The starting design is a 63-residue minibinder, two helices joined by a short loop, set against a mostly helical surface of its target, a mammalian retrotransposon derived protein from Botryosphaeriaceae. All the structures and effects here come from computational prediction, and real binding may differ.

Target sequence: MPEPSQMDIEPAEGQVPNVPGPAQPAQQTELTRAELLQLIEELKIQNARLIEHQSRRIATKVKVAPPEKFDGDRKKLQSFLLQMQRYLQFNQAQFDNDAEAVLFASTYLRGTAEAWIKPYLRDQLANEATPAERRPKTKEIFNTYQGFATNLRTTFTNRDEVRKAASDIWTVKQLESVATYSTKFHQLASYLQ

Starting binder: PTPAERRADRLIARIVILQAALMRANRRVDEEPSEPAFDAALSVFNQSNQALDDLEDVLRAMS

Here is the predicted structure of the unmutated complex.
Amino acid sequence: MPEPSQMDIEPAEGQVPNVPGPAQPAQQTELTRAELLQLIEELKIQNARLIEHQSRRIATKVKVAPPEKFDGDRKKLQSFLLQMQRYLQFNQAQFDNDAEAVLFASTYLRGTAEAWIKPYLRDQLANEATPAERRPKTKEIFNTYQGFATNLRTTFTNRDEVRKAASDIWTVKQLESVATYSTKFHQLASYLQ
Amino acid sequence: PTPAERRADRLIARIVILQAALMRANRRVDEEPSEPAFDAALSVFNQSNQALDDLEDVLRAMS
Repeated sequence: MPEPSQMDIEPAEGQVPNVPGPAQPAQQTELTRAELLQLIEELKIQNARLIEHQSRRIATKVKVAPPEKFDGDRKKLQSFLLQMQRYLQFNQAQFDNDAEAVLFASTYLRGTAEAWIKPYLRDQLANEATPAERRPKTKEIFNTYQGFATNLRTTFTNRDEVRKAASDIWTVKQLESVATYSTKFHQLASYLQ
Repeated sequence: PTPAERRADRLIARIVILQAALMRANRRVDEEPSEPAFDAALSVFNQSNQALDDLEDVLRAMS
């Protein structure tokens, strides 16, 4: 005795919600793009506050030295960038804005690294009163520490660090292949408390 | 799913992992304040911020 085809009975959308009883559709699939963008912004703000809080706590218990100057040695690039970022966090009251912090960081470049940044440093300082006249690359380097760090990495890249980052992404993809988009965003929202 | 949607899904999965790692690293700084503990938290913070920026770029590029 053949069964009726199950494929014939899958309607696209349910009827009026006043029918009794079915569990709600998975609500987690319905975050709008605007809500996702707002969640991203809130997470960035909370993460920054977390690091600032810890930097203030550490400053009372640990003396922080500035990093050694960076001379273009690719083996020292990642530690220089992390140690400089830590120093700027611990001393953020000394800087009026990110551009001043990056100007300070640039004084820790020497040798090939100093030679590389010198034309952009000149542009930054020569156009202090006219920021719109700065070259786009100068703005990339000096507007934020992340821009400075990205441009230094691009110039003095350690290929093994790039491979490690790619491997970490692959591992995340394997672990999360079964999770839904909305479910993961609910997990992220739980960190905003 | 579109290529942009697949990229967004991968980034969200990565951000979930990185946010959990950030909370763990933060607890270690709370428990044993030190330069290495802070550096670990800062490294995870940098990775999470980069993934959040990348996801923002993907979401804004979707029309």

Both binder helices lie along the target helix that runs from around L36 to I58. Helix 1 also reaches the target's Y181 to Y191 stretch, while helix 2 meets target L82, Q85, R86 and F90. Edits always refer to the binder, and each round is compared with the reference, meaning the best design so far.

## Round 1: L42A and L55F

With these two helix 2 edits, predicted affinity falls sharply. In the reference, L42 rests against target I51, L82, Q85 and R86, and L55 against target I40 and F185. The variant has no reliable docked position, so its contacts cannot be read. Alanine could leave a cavity and phenylalanine could crowd its site, but either or both may be responsible.

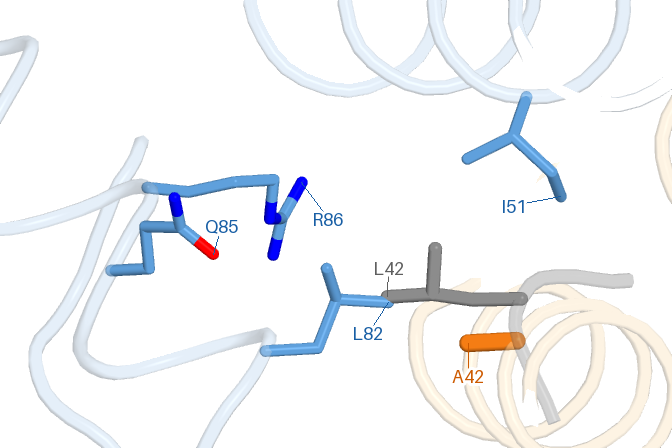
L42A beside target I51, L82, Q85 and R86, with the old side chain gray, the new one orange and target residues blue. The close-ups each come from a single predicted structure, whose polar contacts are dashed; the discussion ignores those that don't recur across predictions.

## Round 2: S43E and R60Q

Predicted affinity is about the same after this pair. Binder position 43 only grazes target L82, as serine or glutamate. Q60 leans on target L37 as R60 did, suggesting that this contact needs no positive charge. Binder I12 loses touch with target F185 at no apparent cost.

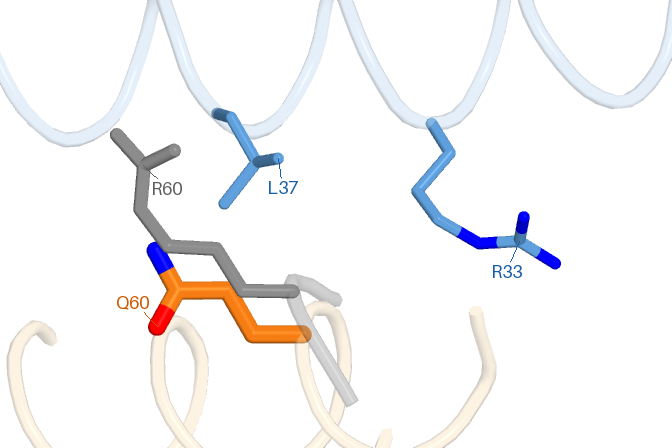
R60Q with target R33 and L37.

## Round 3: D53N

The modelled interface holds steady with D53N. The helix 2 aspartate forms a salt bridge with target K44, and asparagine replaces it with a hydrogen bond to the same lysine. A neutral polar partner seems sufficient, perhaps because binder E56 also pairs with K44.

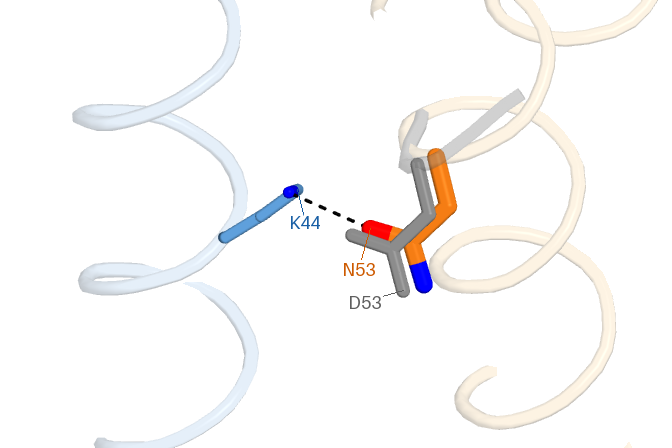
D53N next to target K44.

## Round 4: V16L

V16L is predicted to bind much like the reference. On helix 1, valine contacts target Q187 and L188, and the longer leucine adds K184. Meanwhile binder I12 comes away from target F185. There appears to be room for a larger side chain, but no net reward.

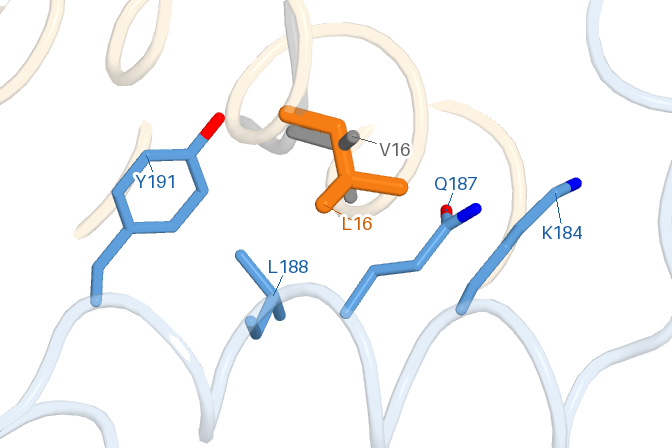
V16L among target K184, Q187, L188 and Y191.

## Round 5: E35L

The modelled interface improves greatly with E35L, which becomes the reference. Near the start of helix 2, glutamate lies against target V62 and R86 without forming a salt bridge. Leucine keeps V62 and picks up V64 and F90, while binder N26 slips off target L50.

The two valines and the phenylalanine make a hydrophobic patch. The likely explanation is that leucine covers it well and avoids the cost of stripping water from a charged group.

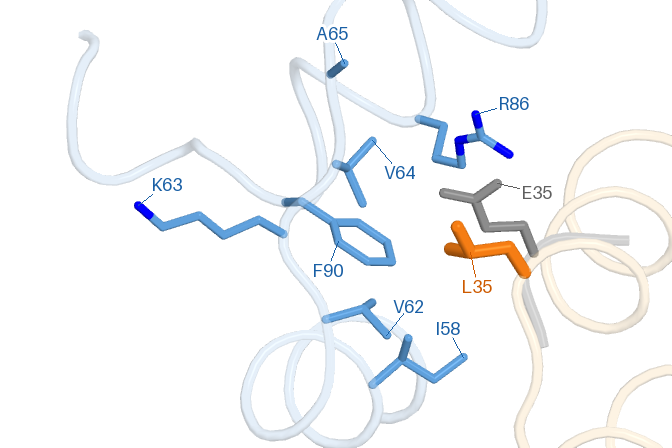
E35L with nearby target residues including V62, V64, R86 and F90.

## Round 6: L52K

This edit leaves predicted affinity essentially unchanged. Lysine lies on target I40, L43 and K44 just as leucine does, presumably using the hydrocarbon part of its side chain. Elsewhere, binder I12 and L55 gain target L36 and binder I15 gains I40, while binder L22 and L42 lose target L50 and I51, respectively. These shifts may cancel out.

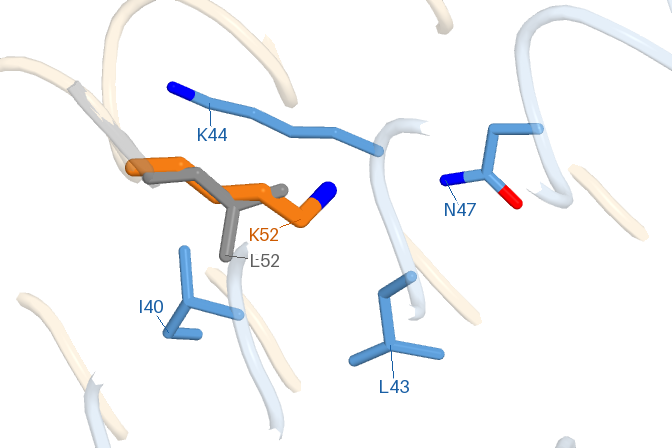
L52K alongside target I40, L43, K44 and N47.

## Round 7: I15L and P33G

Predicted affinity rises plainly, and both edits join E35L in the reference. Position 15 on helix 1 contacts target L188 before and after. In the loop, proline brushes target R57, I58 and K61, and glycine brushes only R57 and I58.

The clearer changes are elsewhere on helix 1. Binder A8, I12 and A20 gain contacts with target Y181, L36 and Y191, respectively, while binder D30 gives up its salt bridge to target R57. A more flexible loop or a reshaped side chain at 15 might let the helix settle better, but neither edit is tested alone.

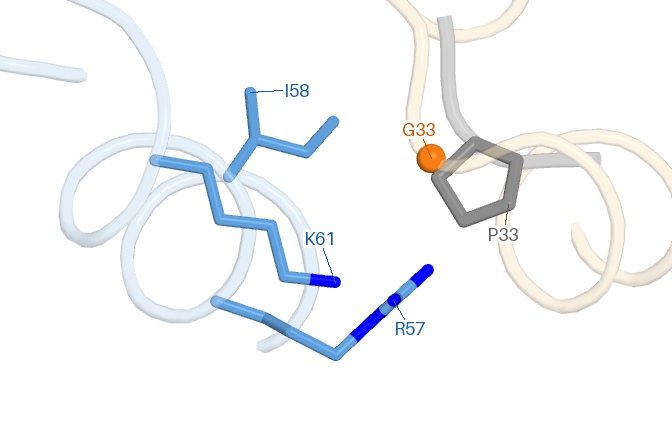
P33G near target R57, I58 and K61.

## Round 8: L42M and S48K

This helix 2 pair is predicted to bind far worse. Methionine keeps target L82, Q85 and R86 but loses I51, and K48 presses on target N47, which serine hardly reached. The whole binder shifts, pulling its I12 off target L36 and its V16 off Q187 and L188.

The salt bridge from binder D30 to target R57 returns, and the backbone at binder F45 gains a hydrogen bond with target N47, but these do not compensate. Either a poorer fit at 42 or added bulk at 48 could drive the movement.

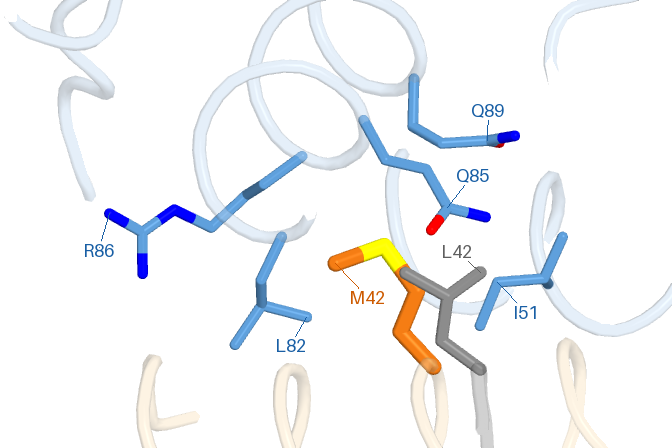
L42M with target I51, L82, Q85, R86 and Q89.

## Round 9: A4S and L59A

Together these edits make no appreciable difference to predicted affinity. Position 4, early in helix 1, has no lasting target contact either way. Near the end of helix 2, A59 keeps target L36 and L37 but cannot reach R33 as leucine does. Binder L55 picks up target L36, while binder A8 and A20 lose target Y181 and Y191. A large side chain seems optional at 59.

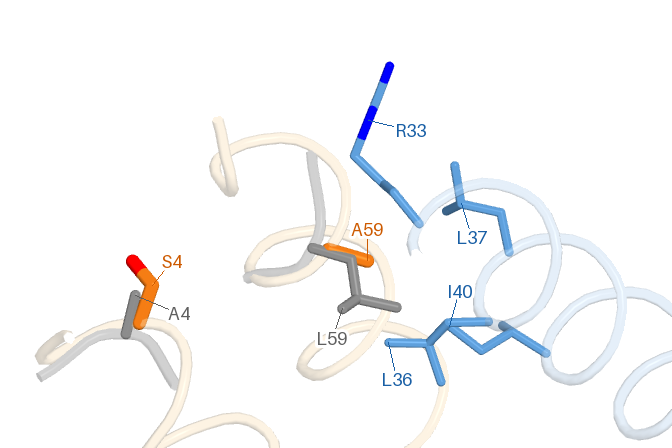
L59A and A4S, with target R33, L36, L37 and I40 drawn.

## Round 10: Q47W

Q47W is predicted to neither strengthen nor weaken binding. Glutamine at this helix 2 position has no consistent partner, whereas tryptophan reaches target I169. Binder A8 loses target Y181. The new contact may be too peripheral to matter.

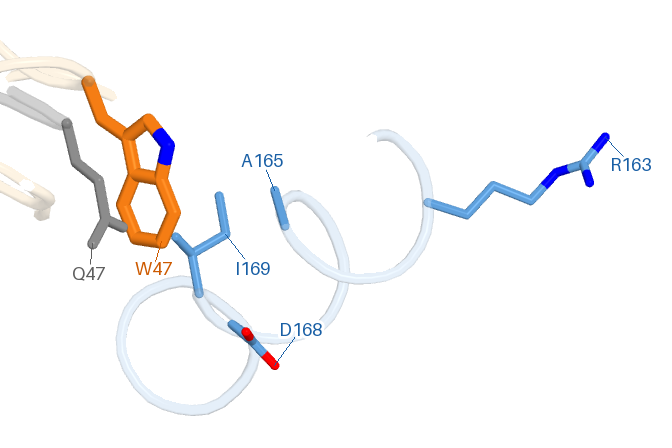
Q47W near target R163, A165, D168 and I169.

## Round 11: L35M

Predicted affinity is much lower with L35M. In the current reference, leucine touches target V62, V64, R86 and F90, and methionine keeps all but V64. Binder D39 also loses target L82, although binder D30 regains its salt bridge with target R57.

This single edit shows that hydrophobic character alone is not enough here. Like the original glutamate, methionine misses V64, so leucine's branched tip probably fits the patch in a way the slimmer, more flexible chain cannot.

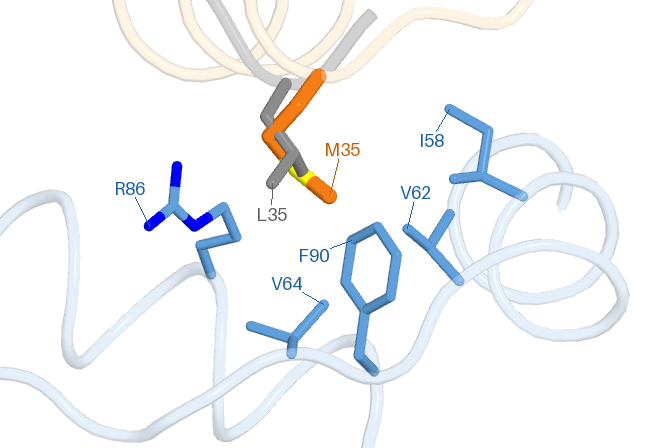
L35M against target I58, V62, V64, R86 and F90.

## Round 12: L42I and Q47S

These edits are predicted to weaken binding plainly. Isoleucine holds on to target L82, Q85 and R86 but loses I51, and binder A8 leaves target Y181. Position 47 has no stable contact as glutamine or serine.

Since 47 has already tolerated tryptophan, L42I is the likelier cause, though it is not isolated. Isoleucine is the same size as leucine but branches closer to the backbone, which may suit this pocket less well.

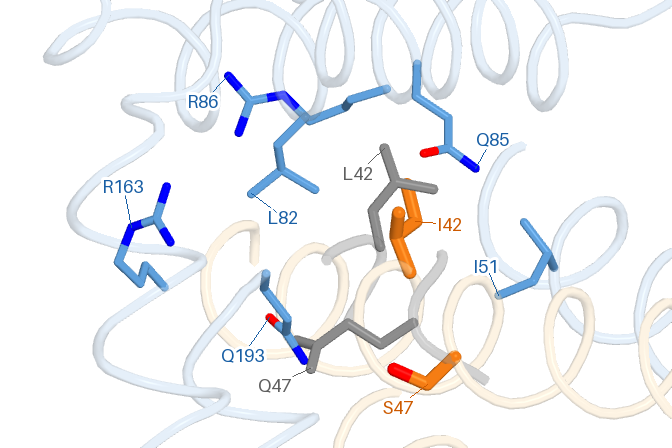
L42I and Q47S, with target I51, L82, Q85, R86, R163 and Q193.

## Round 13: L42S and L59M

The modelled interface deteriorates severely with this pair. Small, polar serine only skims target I51, L82, Q85 and Q89, whereas M59 keeps leucine's contacts with target R33, L36 and L37. Binder L35 also loses target V62 and V64, and binder D39 loses L82, although the salt bridge between binder D30 and target R57 reappears.

Position 59 has already accepted alanine, so suspicion falls on L42S. Underfilling that pocket may loosen the start of helix 2 as well.

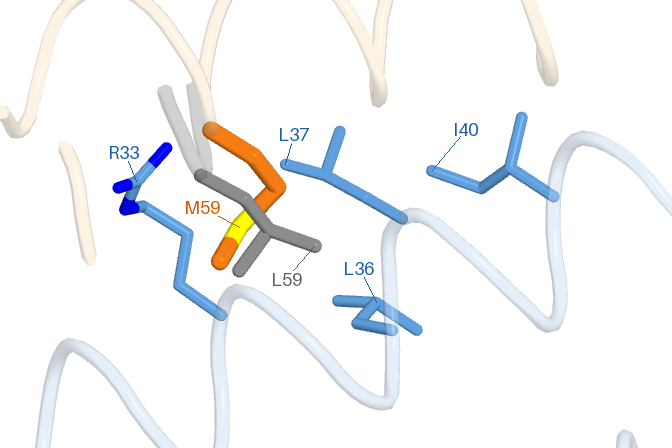
L59M beside target R33, L36, L37 and I40.

## Round 14: Q47E

Predicted affinity stays level with Q47E. Neither glutamine nor glutamate makes a persistent target contact. Target R163 is in the vicinity, but no salt bridge forms, so the added charge probably stays in the solvent.

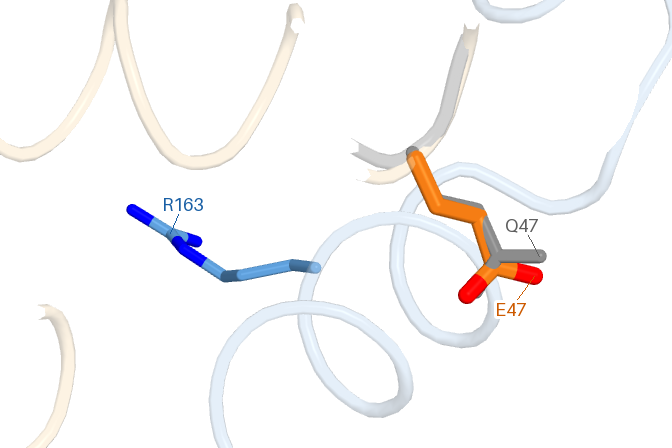
Q47E and target R163.

## Round 15: I17T

The I17T variant is predicted to bind about as well as the reference. Isoleucine on helix 1 rests on target W170, while the smaller, more polar threonine has no regular partner. Binder A8 and M23 also lose target Y181 and L50. The contacts do not explain why these losses cost so little.

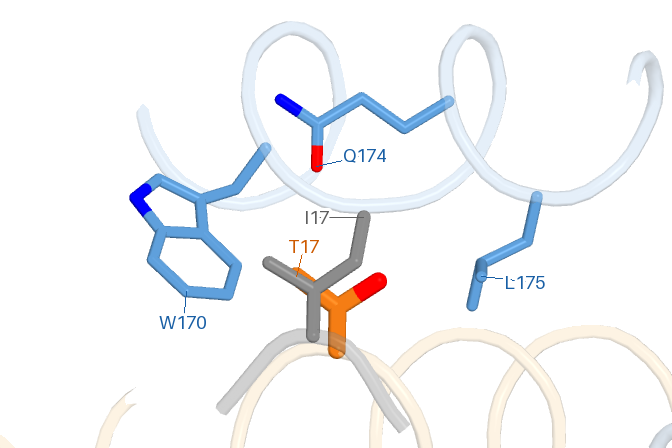
I17T near target W170, Q174 and L175.

## Round 16: N49S

N49S has no clear effect on predicted affinity. Asparagine on helix 2 sits at the fringe of target K44 and Q146, and serine drops even those light contacts. Binder S48 gains a hydrogen bond to target N47. Position 49 appears to contribute little.

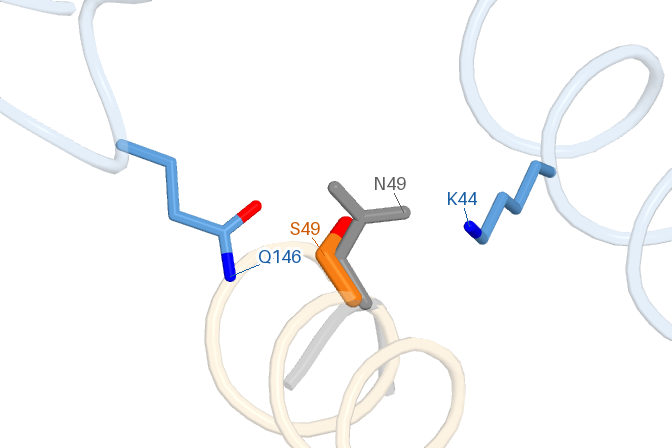
N49S with target K44 and Q146.

## Round 17: I12T and L35Y

Predicted affinity falls steeply with these edits. I12 on helix 1 contacts target L36, Y181 and K184, and threonine keeps none of them. Tyrosine at 35 leaves target V62, V64, R86 and F90 for I58. The binder moves, and its A8, L15 and V16 lose target Y181, L188 and Q187, respectively, while binder D30 again pairs with target R57.

Tyrosine may be too bulky for its patch and threonine too small and polar for its own. With both ends of the interface disturbed at once, their shares cannot be separated.

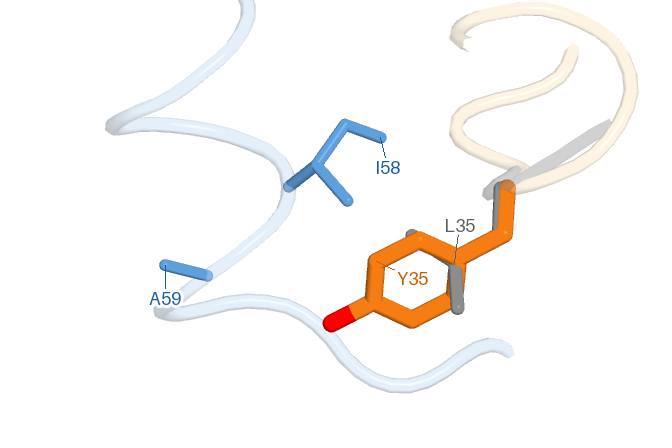
L35Y with target I58 and A59, the old binder overlaid on the new pose.

## The best design and what the target wants

The best design comes from round 7 and carries I15L, P33G and E35L. It is predicted to bind far better than the start, with a confidently modelled interface.

Final binder: PTPAERRADRLIARLVILQAALMRANRRVDEEGSLPAFDAALSVFNQSNQALDDLEDVLRAMS

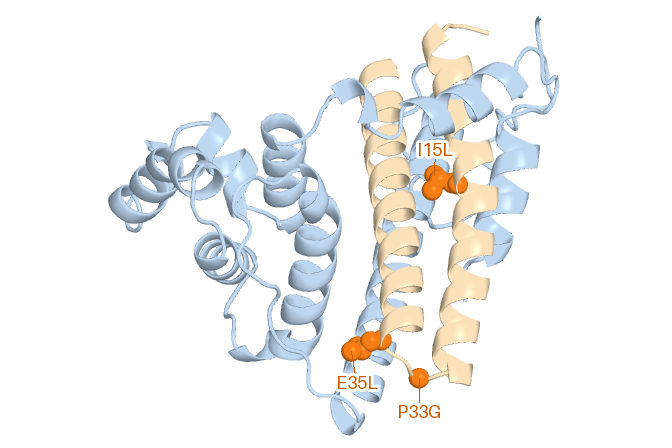
The whole final complex, with the target pale blue, the binder pale orange and the side chains that differ from the start as orange spheres.

The predictions most clearly favor leucine at binder position 35, covering target V62, V64 and F90. Glutamate and methionine do much worse there, as does a variant containing tyrosine. They also favor keeping L42 between target I51, L82, Q85 and R86. Every variant with alanine, serine, methionine or isoleucine at 42 fares worse, although each carries a second edit. Between these two leucines, binder F38 contacts target I51, I58 and F90 but remains untested, as do F45 and the salt bridge from D39 to target R86.

On helix 1, the predictions favor L15 together with G33 in the loop, and a hydrophobic face toward target Y181, L188 and Y191. Keeping I12 is prudent, and S48K and L55F are best treated with caution, since the variants making those changes do badly.

Binder positions 4, 16, 17, 43, 47, 49, 52, 53, 59 and 60 each accept at least one substitution with little predicted effect. Neither extra contacts at the rim nor the salt bridge from binder D30 to target R57 looks worth chasing. Above all, the predictions favor well-fitted hydrophobic side chains at the start of helix 2, where even a conservative swap can be costly.